The target was the HTH-type transcriptional repressor BluR.

Target sequence: MSGGERPRKSEQAFRTIGEVAEELGVAPHVLRFWETRFPQLRPLKRSGGRRYYRPEDVQLLREIRTLLYEEGFTIEGAKKHLKERRALARTEAAPAPDAASPHRQALLEEARRLRGLAAELRALLAAH

Starting antibody Fv, with the heavy and light chains each numbered sequentially: VH: EVTLKESGPALVKPTQTLTLTCTFSGFSFSTEFVSIGWIRQPPGKALEWLANIFSNDVKRYNPSLKNRLTISKDTSKNQVVLTMTNMDPVDTATYYCARLDPLGFAVWGQGTMVTVSS VL: DIQMTQSPSSLSASVGDRVTITCLASEDIEGVLAWYQQKPGKAPKLLIYAADHLESGVPSRFSGSGSGTDYTLTISSLQPEDFATYYCQQTYSDSLTFGGGTKVEIK

Backbone model:
Amino acid sequence: MSGGERPRKSEQAFRTIGEVAEELGVAPHVLRFWETRFPQLRPLKRSGGRRYYRPEDVQLLREIRTLLYEEGFTIEGAKKHLKERRALARTEAAPAPDAASPHRQALLEEARRLRGLAAELRALLAAH
Amino acid sequence: EVTLKESGPALVKPTQTLTLTCTFSGFSFSTEFVSIGWIRQPPGKALEWLANIFSNDVKRYNPSLKNRLTISKDTSKNQVVLTMTNMDPVDTATYYCARLDPLGFAVWGQGTMVTVSS
Amino acid sequence: DIQMTQSPSSLSASVGDRVTITCLASEDIEGVLAWYQQKPGKAPKLLIYAADHLESGVPSRFSGSGSGTDYTLTISSLQPEDFATYYCQQTYSDSLTFGGGTKVEIK
């Protein structure tokens, strides 16, 4: 147990543009440009021009960064990808979802367990 | 400081395959997500994009040249390699490598002149 | 492919003149446009990205504007060191395309 770590900022906390820029390694004006290209982003603007991002916006910005900087999408491709993902999510929600299915719940639980084991293995390898 | 440098032959005969290497420093494919591309410029003419390769090995090619181009990387050497088959005198150009940000090519090599001639 | 049509192909102007270069995209590129300056014998240098944002170290006499398909680079007061060829480029789509270039000559 690592007892010296600082508490993390709440995932419900709003982020300033400077905090998001630092986390993502992307200049603030690039984040503002993304706001104009990705209409799903809805930042809060205060007088004096300071921007605050809601938790859902921060998650979307992480996804945009991943698409553009880690998966090689163009802006056009990223916009199409996010649009298609939103359309798929509406399609899955429209059918009476089988979310309570014992089979689906078991698969999700097993996936969670496997991710935990991978994290433990990674930690053990880093210690050596 | 980020730098890129092109290397390869100055003279290639028609029908031969050109191999160009971009060696870079100040970043690494293993520690950063980056994209390196190739752009050429015939003497007195416009810039023409050729290809890009990304840290995750995604590759993009100019569609008009796709069947002649192959781009690859060697992460341990900080190198990107472009090959272009069946060279012709019209392919005479200065060849640049450059690092791509999604909004443009911010860092360029100095370029290397390649002449295709008998 | 998105075609980028640049005009004029060349121009001559005096020091102090206002110079305007245009770039037309064959389809909407949503402001994902860059401008480069290239001096003879040198690699291109990024001047402007996202249509209107100056790269660090670029003099404020350079400005970019436009949206949709129509984009403009302006030099408000031409200086001797601005003798160069200027290129626009879109990075909106997977096939990155440059304009044909505009050569600016100082009288």

Every structure and binding outcome here was computed rather than measured.

The first variant carried light D94Y in CDR-L3, where the aspartate had made a hydrogen bond to target T74. It ranked higher than the start and became the working design. The tyrosine lay against target F73, T74, G77 and P102 and hydrogen-bonded to the backbone of target A100, while heavy V58 picked up contacts with target P102 and H103. The large ring probably helped by covering surface that a short aspartate could not reach.

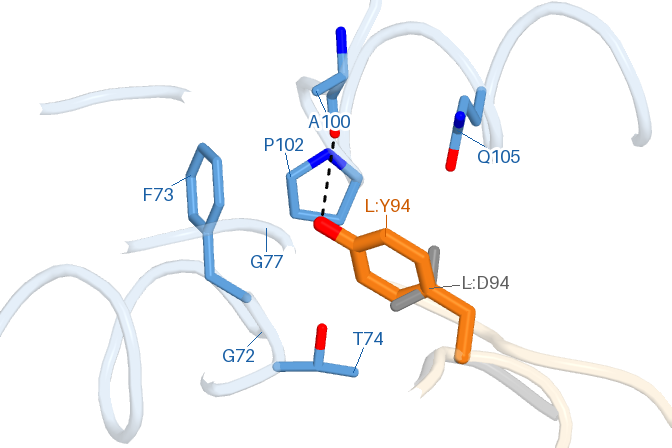
Light D94Y near target F73, T74, G77, A100 and P102, with the old binder laid onto the new pose, the old side chain in gray, the new one in orange and target residues in blue. The close-ups each come from a single predicted structure, whose polar contacts are dashed; a bond that most other predictions lack is treated as absent in the text.

Next came light E30K in CDR-L1. The glutamate had formed salt bridges with target R37 and K79, along with a backbone hydrogen bond to R37. Predicted binding was far weaker, and the swap was dropped. The antibody could no longer be placed on the target with confidence, most likely because a positive lysine now faced two positive side chains.

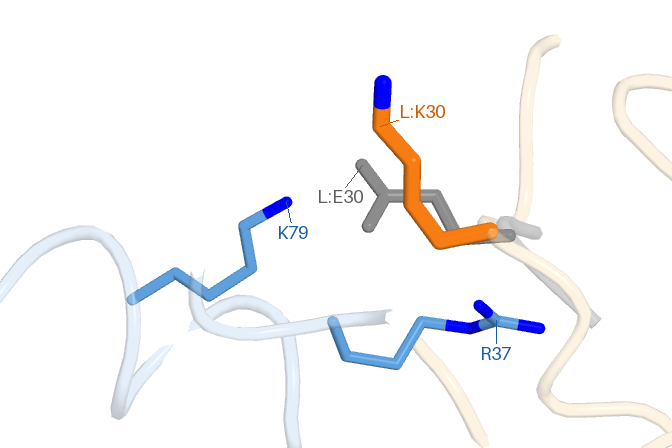
Light E30K beside target R37 and K79.

In CDR-L2, light H53N replaced a histidine that rested against target H29 and shared a hydrogen bond with it. This variant ranked far lower than the working design and gave no reliable model of the complex. Asparagine can also make hydrogen bonds, so the loss suggested that the histidine's reach or flat ring mattered.

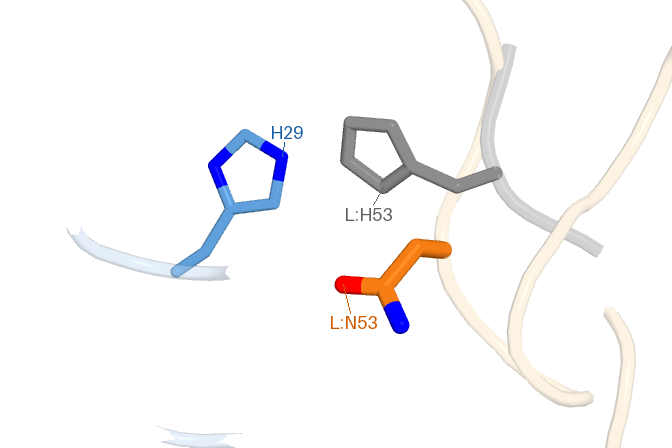
Light H53N next to target H29.

Light Y92H changed a CDR-L3 tyrosine that sat against target I75 and E76, its backbone hydrogen-bonded to target T74 and E76. Predicted affinity decreased, so the tyrosine stayed. The antibody shifted, and the histidine kept only a contact with E76, losing I75 and the hydrogen bonds. Heavy V58 also parted from the target. The larger, more hydrophobic ring may have been holding the loop where its backbone could pair with the target.

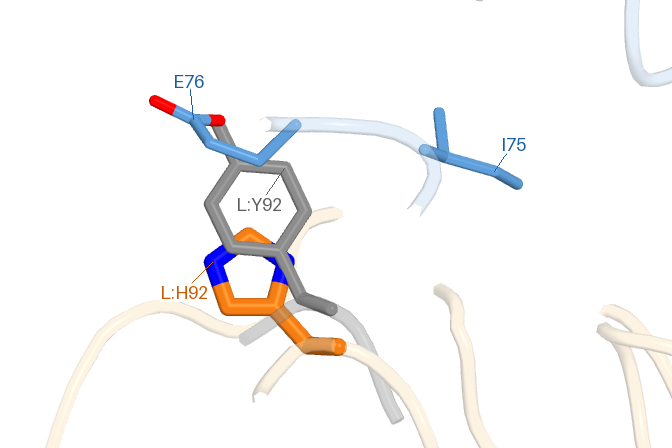
Light Y92H with target I75 and E76.

Heavy F33R and light H53Y were then tried together. The CDR-H1 phenylalanine had touched target Y69 and E70, and the histidine had bonded to target H29. Predicted binding was about the same, and neither swap was kept. In a shifted pose, the arginine gave up Y69 but formed a salt bridge with E70, while the tyrosine leaned on H29 without a hydrogen bond. Heavy V58 again lost its contacts. Gains and losses may have cancelled, and another ring at light 53 appeared tolerable, at least in this pairing.

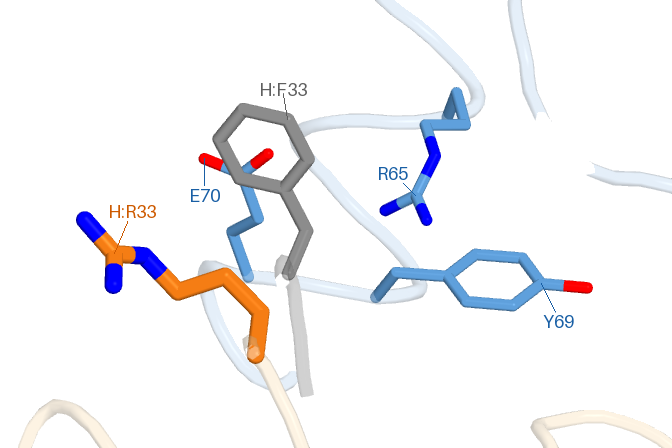
Heavy F33R near target R65, Y69 and E70.

Another pair combined heavy Y61R with light Y92N. The heavy tyrosine, in CDR-H2, had only grazed target E109 and E110, whereas the light one engaged target T74, I75 and E76. The variant was predicted to bind far worse and was set aside. No trustworthy pose emerged. Losing the ring at light 92 seemed the likelier cause, given its closer contacts, but the two effects could not be separated.

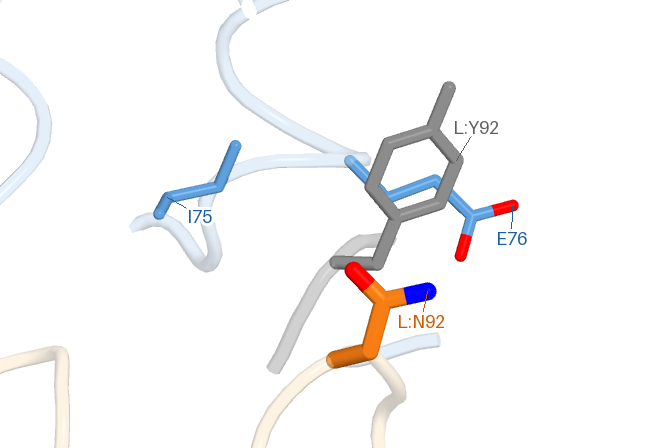
Light Y92N beside target I75 and E76.

Heavy F54L and heavy P102I altered two loops at once. The phenylalanine in CDR-H2 had covered target G72, and the proline in CDR-H3 had nestled against target L68 and Y69. Together the swaps were predicted to impair binding severely, and the binding geometry became uncertain. Both replacements were hydrophobic, which suggested that shape mattered too. A flat ring can lie close over a glycine, and proline restrains a loop, so either loss could have been responsible.

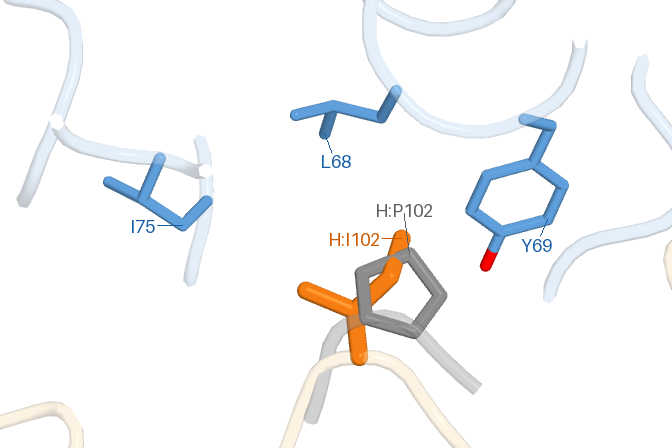
Heavy P102I among target L68, Y69 and I75.

Light Y92D, made alone, put an aspartate in place of the tyrosine lying on target I75 and E76. Predicted affinity decreased sharply, and the working design stood. With no dependable structure to inspect, the explanation rested on chemistry: aspartate offered little hydrophobic surface to I75 and would have brought a negative charge near E76. Every replacement tried here so far was consistent with a need for a large ring.

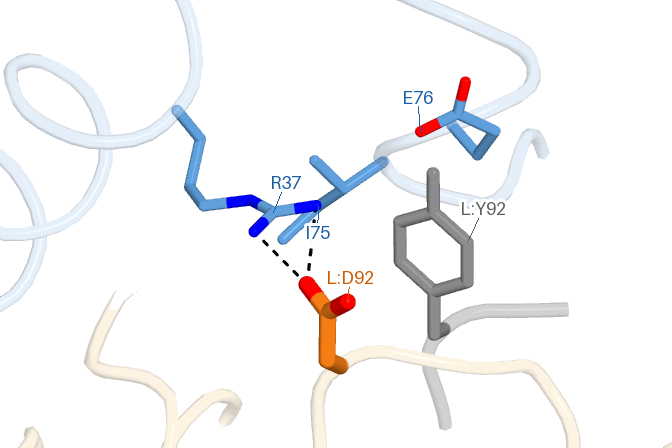
Light Y92D with target R37, I75 and E76.

Further along CDR-L3, light S95P replaced a serine that had no consistent contact with the target. The variant ranked far higher and became the working design, now carrying light D94Y and S95P. The proline made no lasting contact either, but the pose changed. Light S93 gained a hydrogen bond to target E76, light Y94 gained one to the backbone of target G72, and heavy V58 moved from target P102 and H103 to E71. Light E27 also no longer sat close to the like charge of target E76. Proline probably acted indirectly, favoring a loop shape that presented its neighbors better.

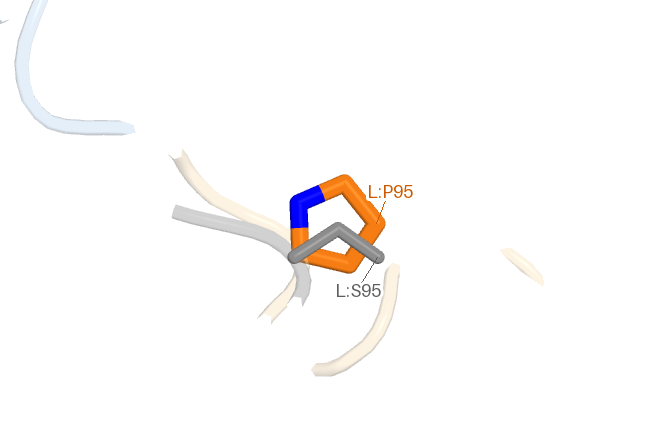
Light S95P, with no target residue close enough to be drawn.

Light A50L enlarged a CDR-L2 alanine that was tucked against target F33. Predicted binding was much weaker than for the new working design, and the alanine was retained. The leucine still touched target F33, but heavy L103 lost its contact with that ring, light H53 lost its hydrogen bond to target H29, and light E27 again lay near target E76. The extra bulk seemed to disturb a snug fit shared by both chains.

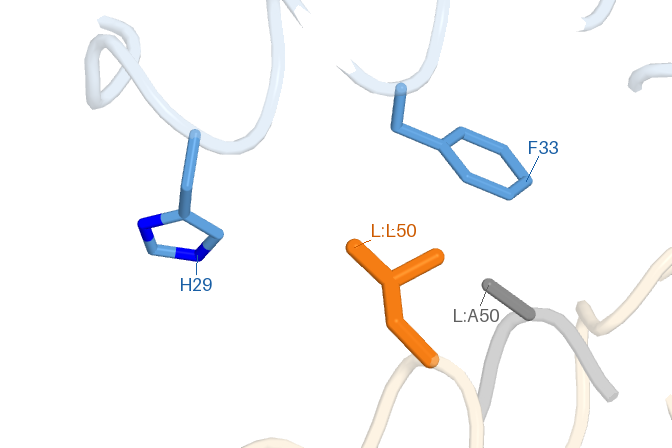
Light A50L near target H29 and F33.

Light E30D was then paired with light H53N, shortening the glutamate that bridged target R37 and K79 and removing the ring beside target H29. This combination ranked far lower. The aspartate preserved both salt bridges, while the asparagine hardly reached H29. Since H53N alone had been very costly in the earlier working design, it probably explained much of the drop, although a cost from E30D could not be excluded.

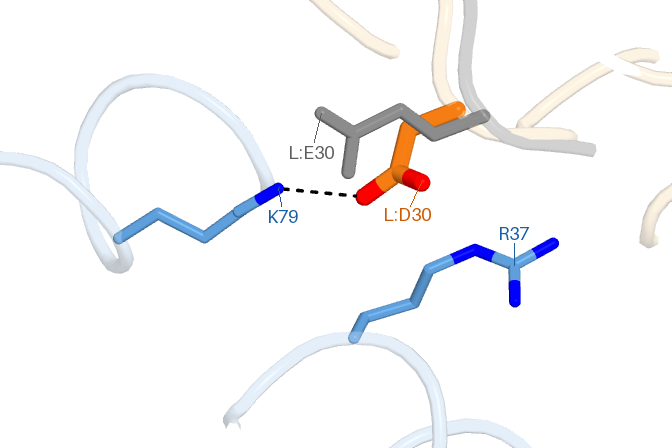
Light E30D beside target R37 and K79.

Heavy F33Y added a hydroxyl to the ring touching target E70, and in the same variant light Y92P replaced the tyrosine that met target T74, I75 and E76. The pair was predicted to bind far worse, leaving no convincing model of the complex. Proline would have removed the ring at light 92 and could have distorted the backbone that bonded to the target. That fitted the earlier swaps there, though the heavy swap's share remained unknown.

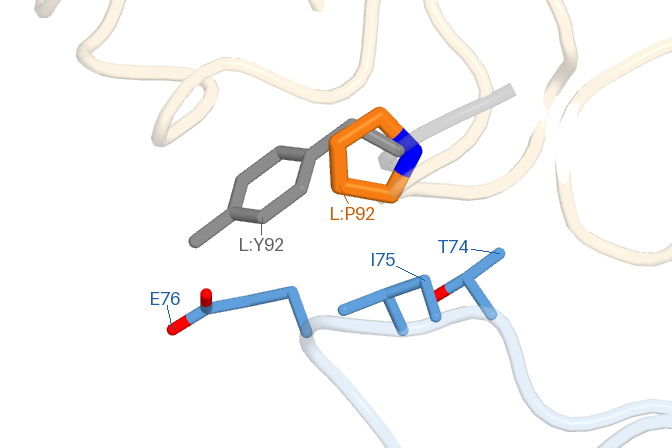
Light Y92P with target T74, I75 and E76.

Heavy F33R returned on its own, replacing the phenylalanine against target E70. Predicted affinity was essentially unchanged, and the swap was not carried forward. The arginine formed a salt bridge with E70, and heavy F54 also reached that residue, while light E30 sat less closely against target K79. The new charge pair may have only repaid the cost of shedding water and ordering a flexible side chain.

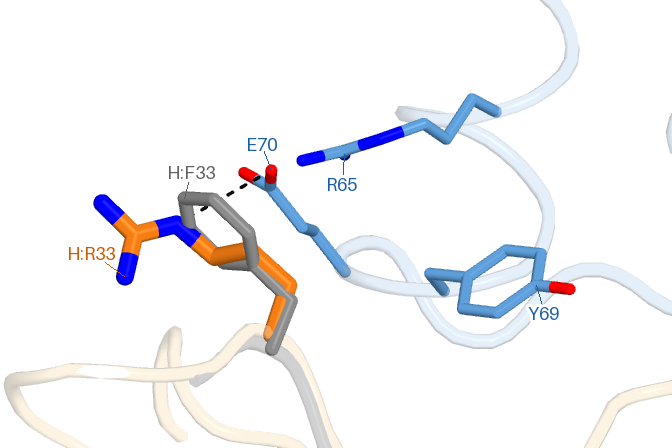
Heavy F33R alongside target R65, Y69 and E70.

Heavy F33A and heavy F54W shrank the side chain touching target E70 and enlarged the one over target G72. They were predicted to improve binding, and both joined the working design. The alanine contacted target Y69 and E70, and the tryptophan spanned E70 and G72. Light E30 eased away from target K79 but kept the salt bridge. Removing one ring may have made room for a broader one nearby, but neither swap was tested alone, so the credit belonged to the pair.

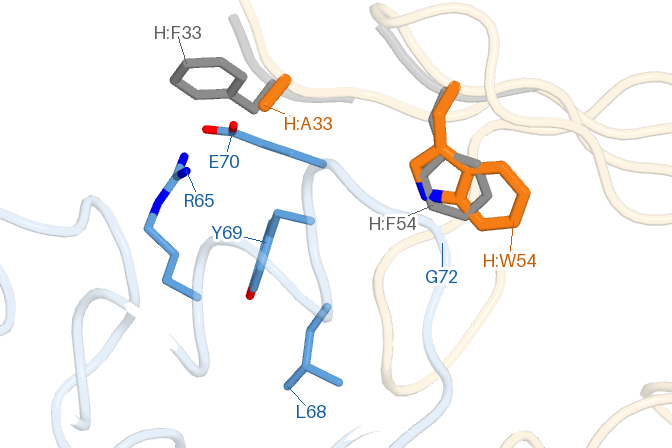
Heavy F54W and heavy F33A near target R65, L68, Y69, E70 and G72.

The best design overall combined light D94Y, light S95P, heavy F33A and heavy F54W. It ranked far higher than the start, and its interface was predicted with confidence.

Final sequence: VH: EVTLKESGPALVKPTQTLTLTCTFSGFSFSTEAVSIGWIRQPPGKALEWLANIWSNDVKRYNPSLKNRLTISKDTSKNQVVLTMTNMDPVDTATYYCARLDPLGFAVWGQGTMVTVSS VL: DIQMTQSPSSLSASVGDRVTITCLASEDIEGVLAWYQQKPGKAPKLLIYAADHLESGVPSRFSGSGSGTDYTLTISSLQPEDFATYYCQQTYSYPLTFGGGTKVEIK

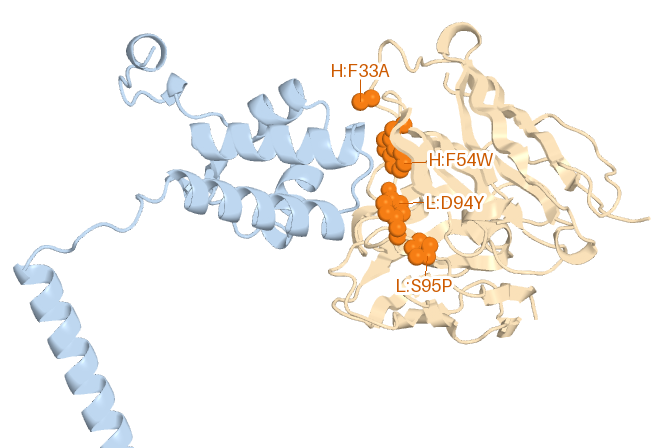
The whole final complex, with the target in pale blue, the antibody in pale orange and the side chains that differ from the start as orange spheres.

Against BluR, the predictions favored a binder that followed the target stretch from L68 to E76 with rings and hydrogen bonds. On the light chain, that meant tyrosine at 92 against target I75 and E76, tyrosine at 94 by target G72 and T74, and proline at 95, apparently to shape the loop. On the heavy chain, they favored alanine at 33 paired with tryptophan at 54, while N56 and R60 bonded to the target backbone and heavy P102 met target L68 and Y69.

Elsewhere, the predictions favored an acid at light 30 facing target R37 and K79, a small side chain at light 50 against target F33, and a ring such as histidine at light 53 beside target H29. They argued against a positive charge at light 30, bulk at light 50, asparagine at light 53 and smaller replacements at light 92, and they gave no clear reward for an extra salt bridge to target E70.